Designing a minibinder against a DUF4268 protein

How does a small protein hold on to a surface that is part oily and part charged? This site on a DUF4268 domain-containing protein from Bacteroidota sets proline, aromatic and branched hydrocarbon side chains beside acids and lysines. A binder has to cover the nonpolar surface while leaving each charge either water or a partner. Every structure here, and every gain, loss or tie, is computed rather than measured.

The target: MYSKQEAAVIRHRFWTALGKYLAPIPFAGNEKQNWINYKTGIKNIFFKTFADNKKASACIELAMASEEQREKKFHLLLNLIKQSGSSLKDWQTEKKSYNEQGKPVALIYMDLYPVNIYKEEDWPLVIGFLKEKMIAFDAFWTQYKDIIEHDPGANCIDK

The starting binder, 74 residues long: MSFSEAERRAIRQFVERYEIIRFLFGREEARRLFARAARRVRSEAGASILRRFGFDPRDPEGVEAFVDRLRRAQ

Here is the predicted structure of the unmutated complex.
């Protein structure tokens, strides 16, 4: 059992170790990026990673306020994933969900469970999982970002 | 030797697991920690690879030879 301060230290060490492991891996694109804090370059589309005492997750979050535009973008992403043959085709989807702030979102995600980052013996499994998902996302995103960004509903409605 | 798609994924996962453990904990610890992880394999494909390559998870000294064989099988 860990205090709040001890847990925070362990979390910091985990994400630091992951970042160091990922650092030599090149991004598919030429743009400056950060594996741990990936910038999609499209408003209201986030790539988030998460790990705690129960699971690890990699998640594409669509957070446009307009439900209509969120659903259009969601289906566009699913179609592009399918056409690409990306491993993202195996990810789970939730067309209607809520994020940690209570805002309506659509999610395309994969969970690894059970794992616990407060057990260092789980770190290799969690790191391998997150690396695989980050690389798959980056490859997909780099290939399709321009199409996704220029969809008529992507940036025009969510002012 | 012929491998299913699931077995090919397991081979890649075993090699990667060893590489991550070695990165995190160093070479000496990697043998012991990898062997420990191999004893806990739950997937049918992972168990098949351990069996087909004859890896004994109770023997950490065999880990590097096993991983090298897996690399050649990729």
């Amino acid at each position: 059992m860990y205090s709040k301060q001890e847990a925070a230290v362990i979390r910091h060490r985990f994400w630091t170790a992951l970042g160091k492991y990922l650092a030599p891996i090149p991004f598919a694109g030429n743009e400056k990026q950060n594996w741990i804090n990936y910038k999609t370059g499209i408003k209201n589309i986030f790539f988030k990673t998460f790990a705690d005492n129960k699971k690890a997750s990699a998640c594409i979050e669509l957070a446009m306020a307009s439900e209509e535009q969120r659903e259009k973008k969601f289906h566009l992403l699913l179609n592009l994933i399918k056409q690409s043959g990306s491993s993202l085709k195996d990810w789970q989807t939730e067309k209607k969900s809520y994020n940690e702030q209570g805002k309506p979102v659509a999610l395309i995600y994969m969970d690894l469970y059970p794992v616990n980052i407060y057990k260092e013996e789980d770190w290799p499994l969690v790191i391998g999982f997150l690396k695989e998902k980050m690389i798959a996302f980056d490859a997909f995103w780099t290939q399709y970002k321009d199409i996704i960004e220029h969809d008529p509903g992507a940036n025009c409605i969510d002012k | 030797m012929s491998f299913s798609e699931a077995e090919r994924r397991a081979i890649r996962q075993f090699v990667e697991r060893y590489e991550i453990i070695r990165f995190l904990f160093g070479r000496e610890e990697a043998r012991r920690l990898f062997a420990r992880a191999a004893r806990r394999v739950r997937s049918e494909a992972g168990a098949s690879i351990l069996r087909r390559f004859g890896f004994d998870p109770r023997d950490p000294e065999g880990v590097e030879a096993f991983v090298d064989r897996l690399r050649r099988a990729q």

The binder's first helix lays R17, I20, I21, F23 and L24 against the target, mostly around target Y21 and P124, while its E16 pairs with target K131. Binder F25 follows in a loop, and R36 and R40 on the second helix form salt bridges with target E121. Each step alters the binder and is compared with the working design, the best one so far.

Would R17M with F23Y count as affinity maturation? Prediction: no, affinity erodes sharply. Binder R17 rests on target P124 and L125, and F23 on target K20 and Y21. With one stripped of its charge and the other given a hydroxyl, the binder has no reliable placement. Either change could be responsible.

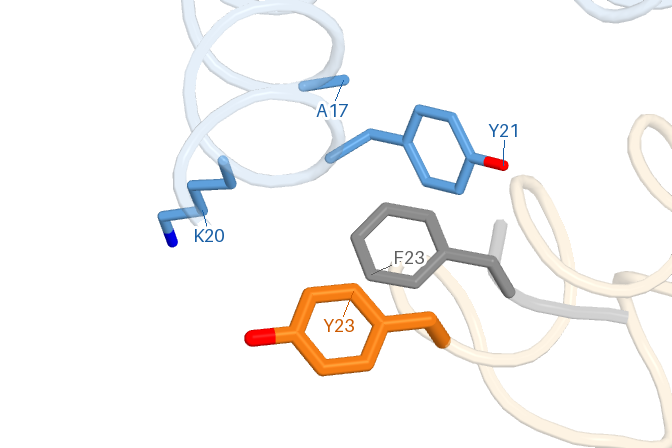
F23Y near target A17, K20 and Y21, with the old side chain in gray, the new one in orange and target residues in blue. Each close-up shows one of several predicted models, with close polar atoms joined by dashes; a bond that most other predictions lack is treated as absent in the text.

Does I20M strengthen or weaken the complex? Prediction: it weakens it greatly. Binder I20 fits among target Y21, P124 and I127, and the methionine version yields no dependable model of the complex. Both residues are nonpolar, so isoleucine's compact, branched shape probably matters.

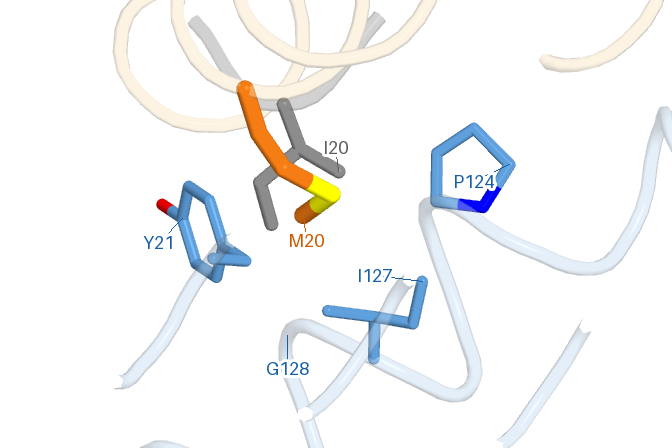
I20M beside target Y21, P124, I127 and G128.

Do L24V and R40M make this a better binder? Prediction: no, a much worse one. Valine shortens a side chain that reaches target W123, P124 and I127, while methionine cannot keep R40's salt bridge to target E121. The binding arrangement becomes uncertain, and this step cannot separate the two effects.

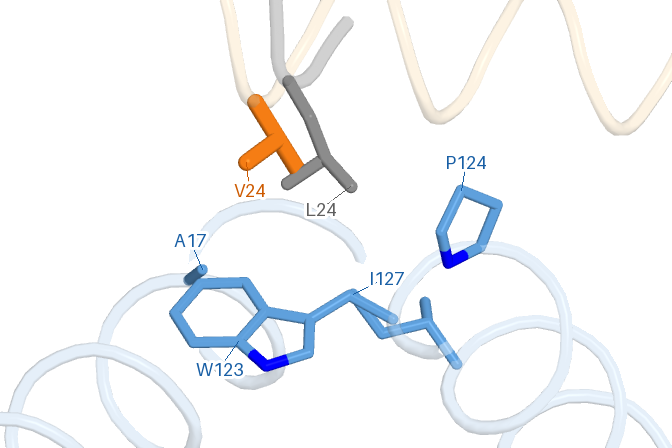
L24V with target A17, W123, P124 and I127.

Should F23L be avoided? Prediction: yes, binding drops steeply. Leucine keeps this first-helix position hydrophobic but gives up the flat ring lying against target K20 and Y21. No convincing complex emerges, which suggests that oiliness alone is insufficient.

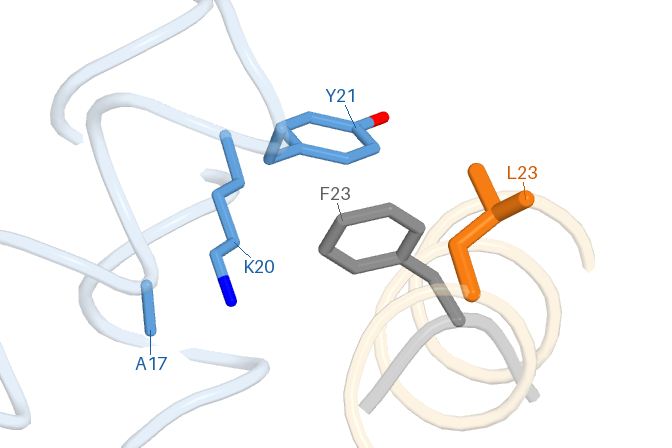
F23L next to target A17, K20 and Y21.

Which way does affinity move with L24E? Prediction: far downward. A carboxylate replaces the leucine that touches target W123, P124 and I127, and the binder's position is left unresolved. The likely cost is pulling a charge out of water into nonpolar surroundings.

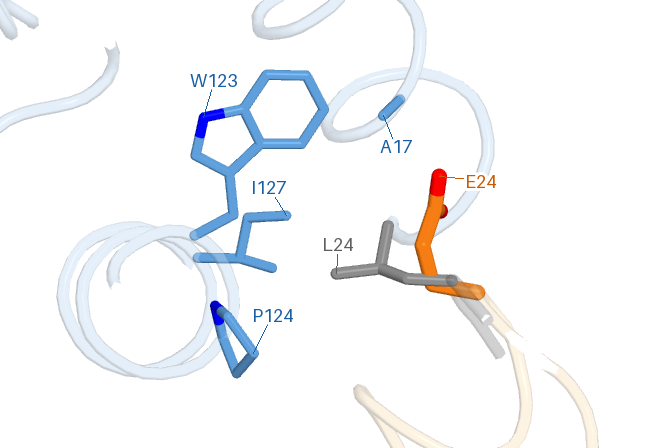
L24E, laid onto the earlier design's pose, near target W123, P124 and I127.

Is there any binding penalty from F23D? Prediction: yes, a heavy one. An acid might seem a natural partner for target K20, but no trustworthy pose appears. Aspartate is short and charged, and presumably cannot cover the lysine's hydrocarbon stem and target Y21 as a ring does.

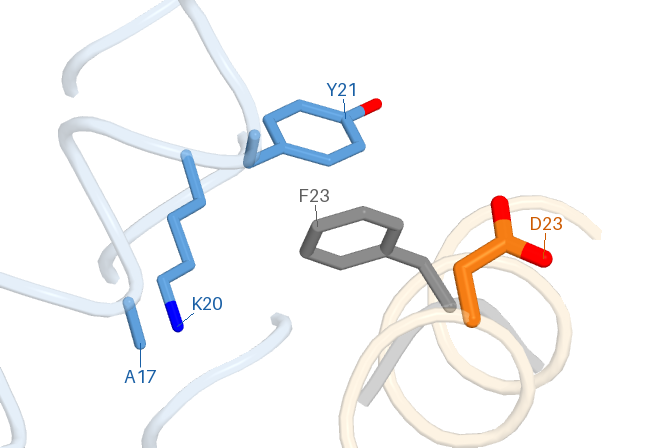
F23D alongside target A17, K20 and Y21.

Is F23H an affinity-maturing change? Prediction: no, it erodes affinity severely. Histidine offers target K20 and Y21 a ring again, but a smaller, more polar one. The complex cannot be modelled with confidence, so flatness alone does not seem to suffice either.

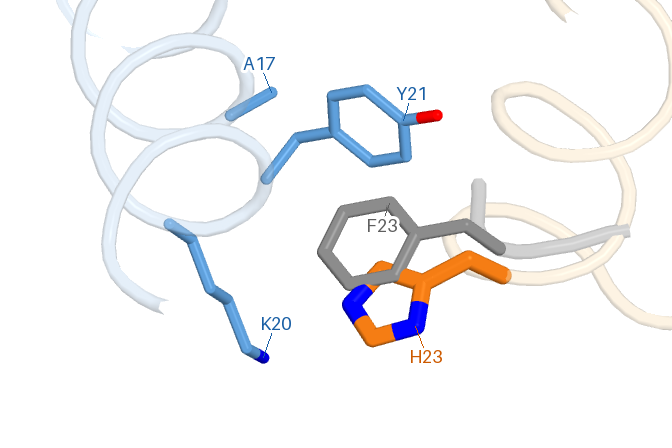
F23H facing target A17, K20 and Y21.

Does R40H tighten or loosen the complex? Prediction: neither. The salt bridge from the binder's second helix to target E121 disappears, and histidine finds no lasting contact in its place. That bridge apparently adds little here, which also hints that L24V was the costlier half of the earlier pair. The working design keeps R40.

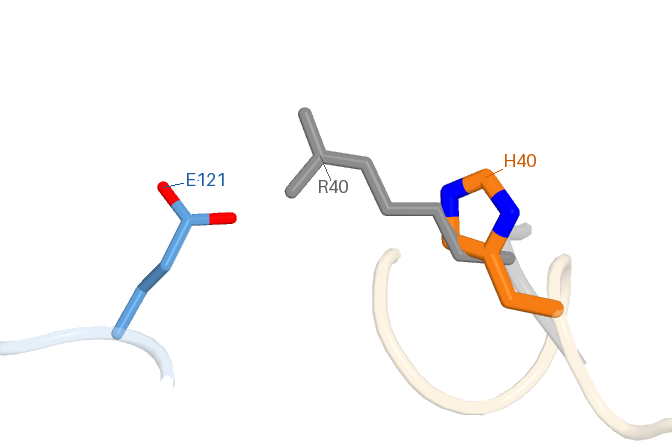
R40H near target E121.

Does F25K make for a better binder? Prediction: yes, it does. In the loop after the first helix, phenylalanine lies against target E120 and P124, whereas lysine forms a salt bridge with E120. A positive charge plausibly suits this acidic edge better than a ring. The gain comes even though binder R17 loses touch with target L125 and R36 loses its bridge to target E121. K25 joins the working design.

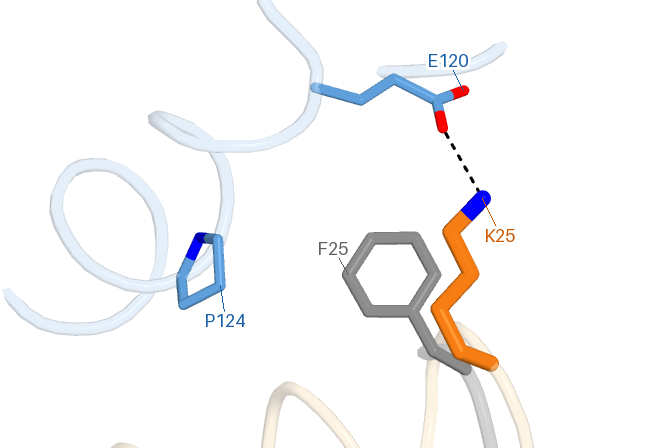
F25K beside target E120 and P124.

Is R58D a change to avoid? Prediction: not necessarily, as it is neutral. Neither arginine nor aspartate in this binder loop makes a persistent contact with the target, which probably explains why reversing the charge matters so little. R58 stays.

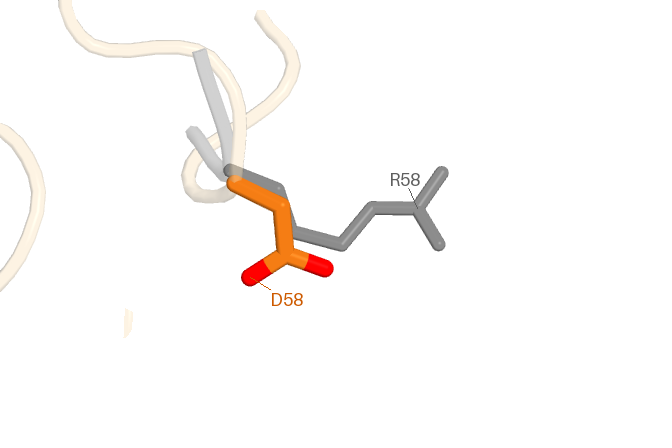
R58D, with no target residue close enough to be drawn.

Where does affinity go with E19D and F23D together? Prediction: sharply downward. Binder E19, on the first helix, only grazes target Y21, while F23 sits against both that tyrosine and target K20. No clear pose survives. F23D was very costly alone, so this says little about shortening E19.

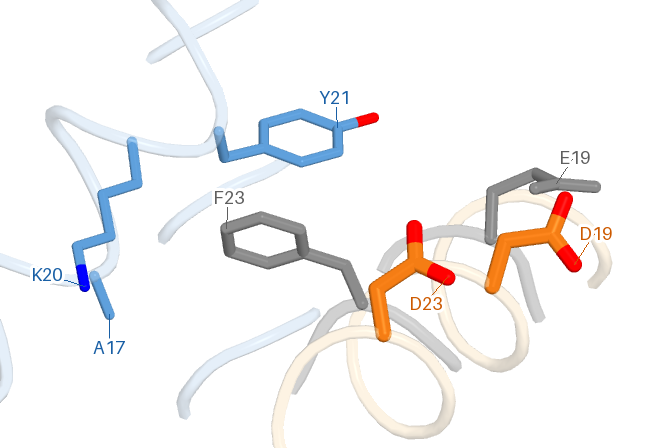
F23D and E19D near target A17, K20 and Y21.

Does F23L carry a binding penalty now that K25 is present? Prediction: yes, a large one. Replacing the ring that meets target K20 and Y21 again leaves the binder without a credible placement. The added lysine does not appear to compensate.

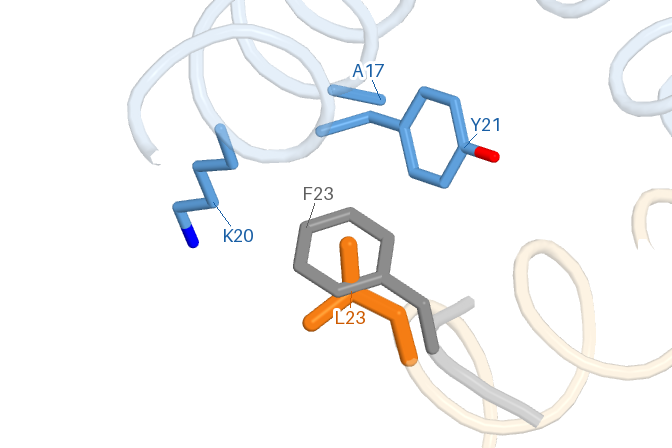
F23L near target A17, K20 and Y21.

Would F23A mature affinity? Prediction: no, affinity falls a long way. Alanine suits a helix, but its single methyl group can replace little of the ring's contact with target K20 and Y21. The resulting complex is too uncertain to interpret.

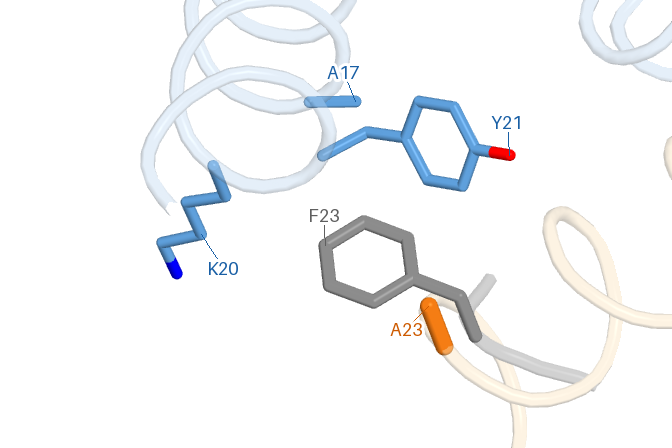
F23A opposite target A17, K20 and Y21.

Do F23M and K25M strengthen or weaken the complex? Prediction: they weaken it substantially. One removes the ring from target K20 and Y21, and the other removes the charge that pairs with target E120. With no settled pose, the loss cannot be divided between them.

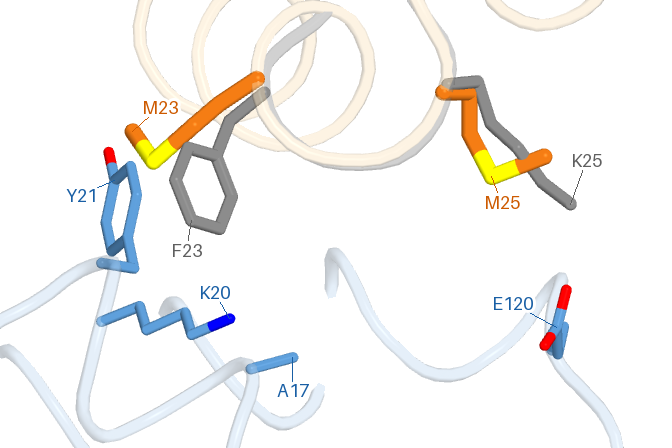
F23M and K25M, laid onto the earlier design's pose, with target K20, Y21 and E120.

Does I20M improve the binder that carries K25? Prediction: no, it makes it far worse. As before, putting a flexible, unbranched chain among target Y21, P124 and I127 leaves the docking in doubt. The preference for isoleucine holds in both backgrounds.

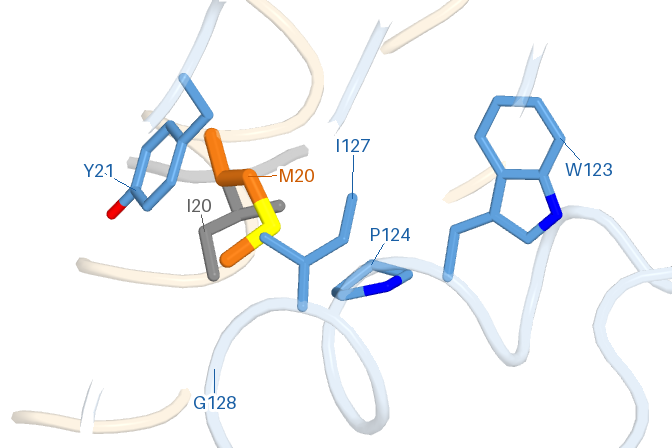
I20M among target Y21, W123, P124 and I127.

Should F23M on its own be avoided? Prediction: yes, binding drops a great deal. This time there is a pose to inspect. Methionine still touches target K20 and Y21, but neighboring binder L24 loses contact with target I127. The phenyl ring may therefore help seat the helix as well as make its own contacts.

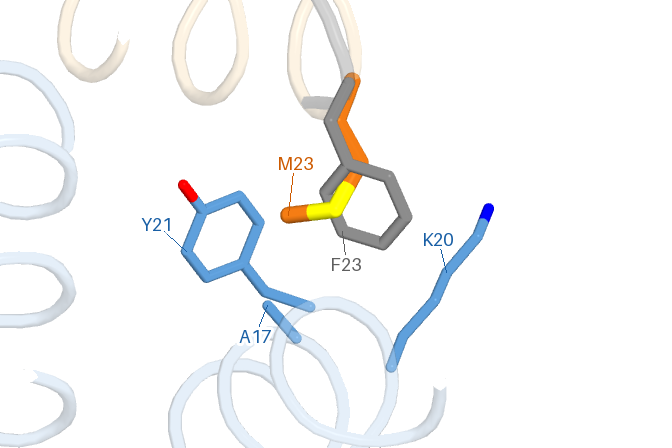
F23M against target A17, K20 and Y21.

In which direction does I20L move affinity? Prediction: steeply downward. Leucine has the same atoms as isoleucine but branches one carbon farther out, and even that leaves no well-defined complex. Together with the methionine results, this suggests that the space among target Y21, P124 and I127 selects for shape.

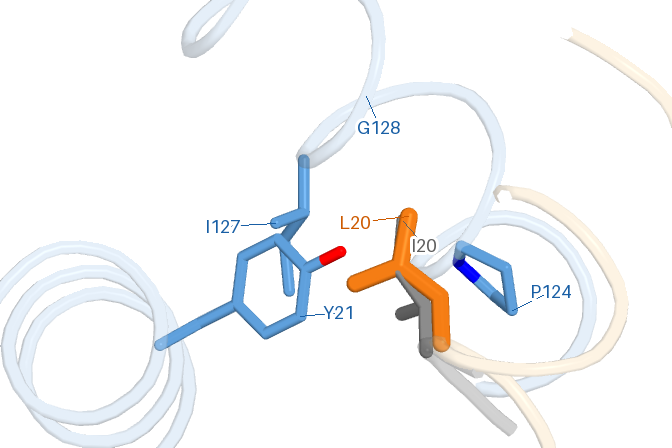
I20L beside target Y21, P124, I127 and G128.

Any binding penalty from R17Q? Prediction: none, and a large bonus instead. In the working design, this first-helix arginine touches only target P124. Glutamine lies against both P124 and L125 and hydrogen-bonds to their backbone. A shorter, uncharged side chain seems to settle more closely on this surface. Q17 is carried forward.

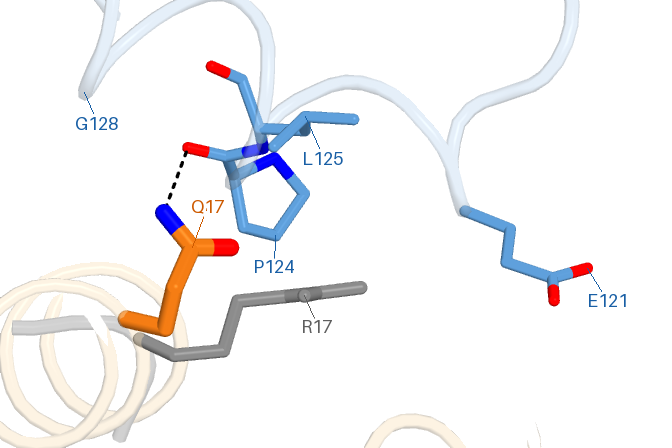
R17Q with target E121, P124, L125 and G128.

Would Q17I with I21S count as affinity maturation? Prediction: yes, affinity improves. Isoleucine at binder position 17 keeps the contacts with target P124 and L125 but cannot make glutamine's hydrogen bonds, so those are evidently dispensable in this combination. Serine at position 21 only brushes target P124, which the old isoleucine pressed against. Meanwhile binder L33 and A37 gain contact with that proline, and R40 hydrogen-bonds to the backbone of target P114. The smaller serine may let the second helix approach, but neither change is tested alone. Both are kept.

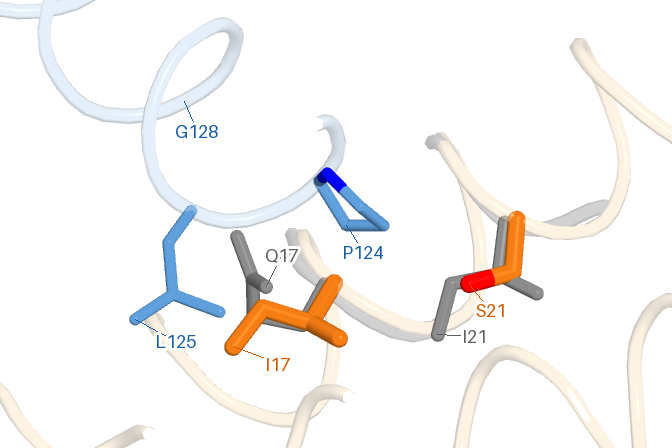
Q17I and I21S near target P124, L125 and G128.

That makes this the best design overall. It differs from the start by R17I, I21S and F25K, has a confidently modelled interface, and is predicted to bind far better.

The final binder: MSFSEAERRAIRQFVEIYEISRFLKGREEARRLFARAARRVRSEAGASILRRFGFDPRDPEGVEAFVDRLRRAQ

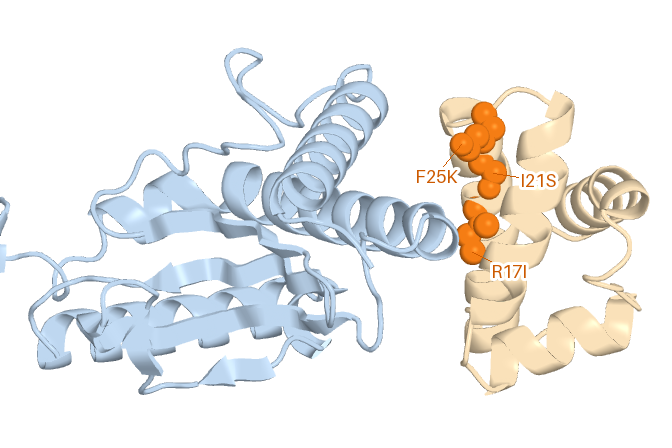
The whole final complex, with the target in pale blue, the binder in pale orange and the side chains that differ from the start as orange spheres.

So what does this target want? The predictions favor a closely fitted nonpolar core on the binder's first helix: isoleucine at 20 against target Y21, P124 and I127, phenylalanine at 23 against target A17, K20 and Y21, and leucine at 24 against target W123 and I127. Avoid charges at 23 and 24, and be wary of even conservative swaps in this core, since every variant that alters it is predicted to bind far worse.

Around the core, the predictions favor lysine at binder position 25 to meet target E120, and an uncharged side chain at 17 that covers target P124 and L125. Glutamine serves there, and isoleucine paired with serine at 21 does better. In the final model, binder L33, A37 and V41 add cover over the same two target residues, while E16 pairs with target K131 and R40 with target D122. E16 and those three nonpolar residues are never varied, and R40 is replaceable in the starting design, so the firmest lesson is to preserve the core and match the chemistry at its edges.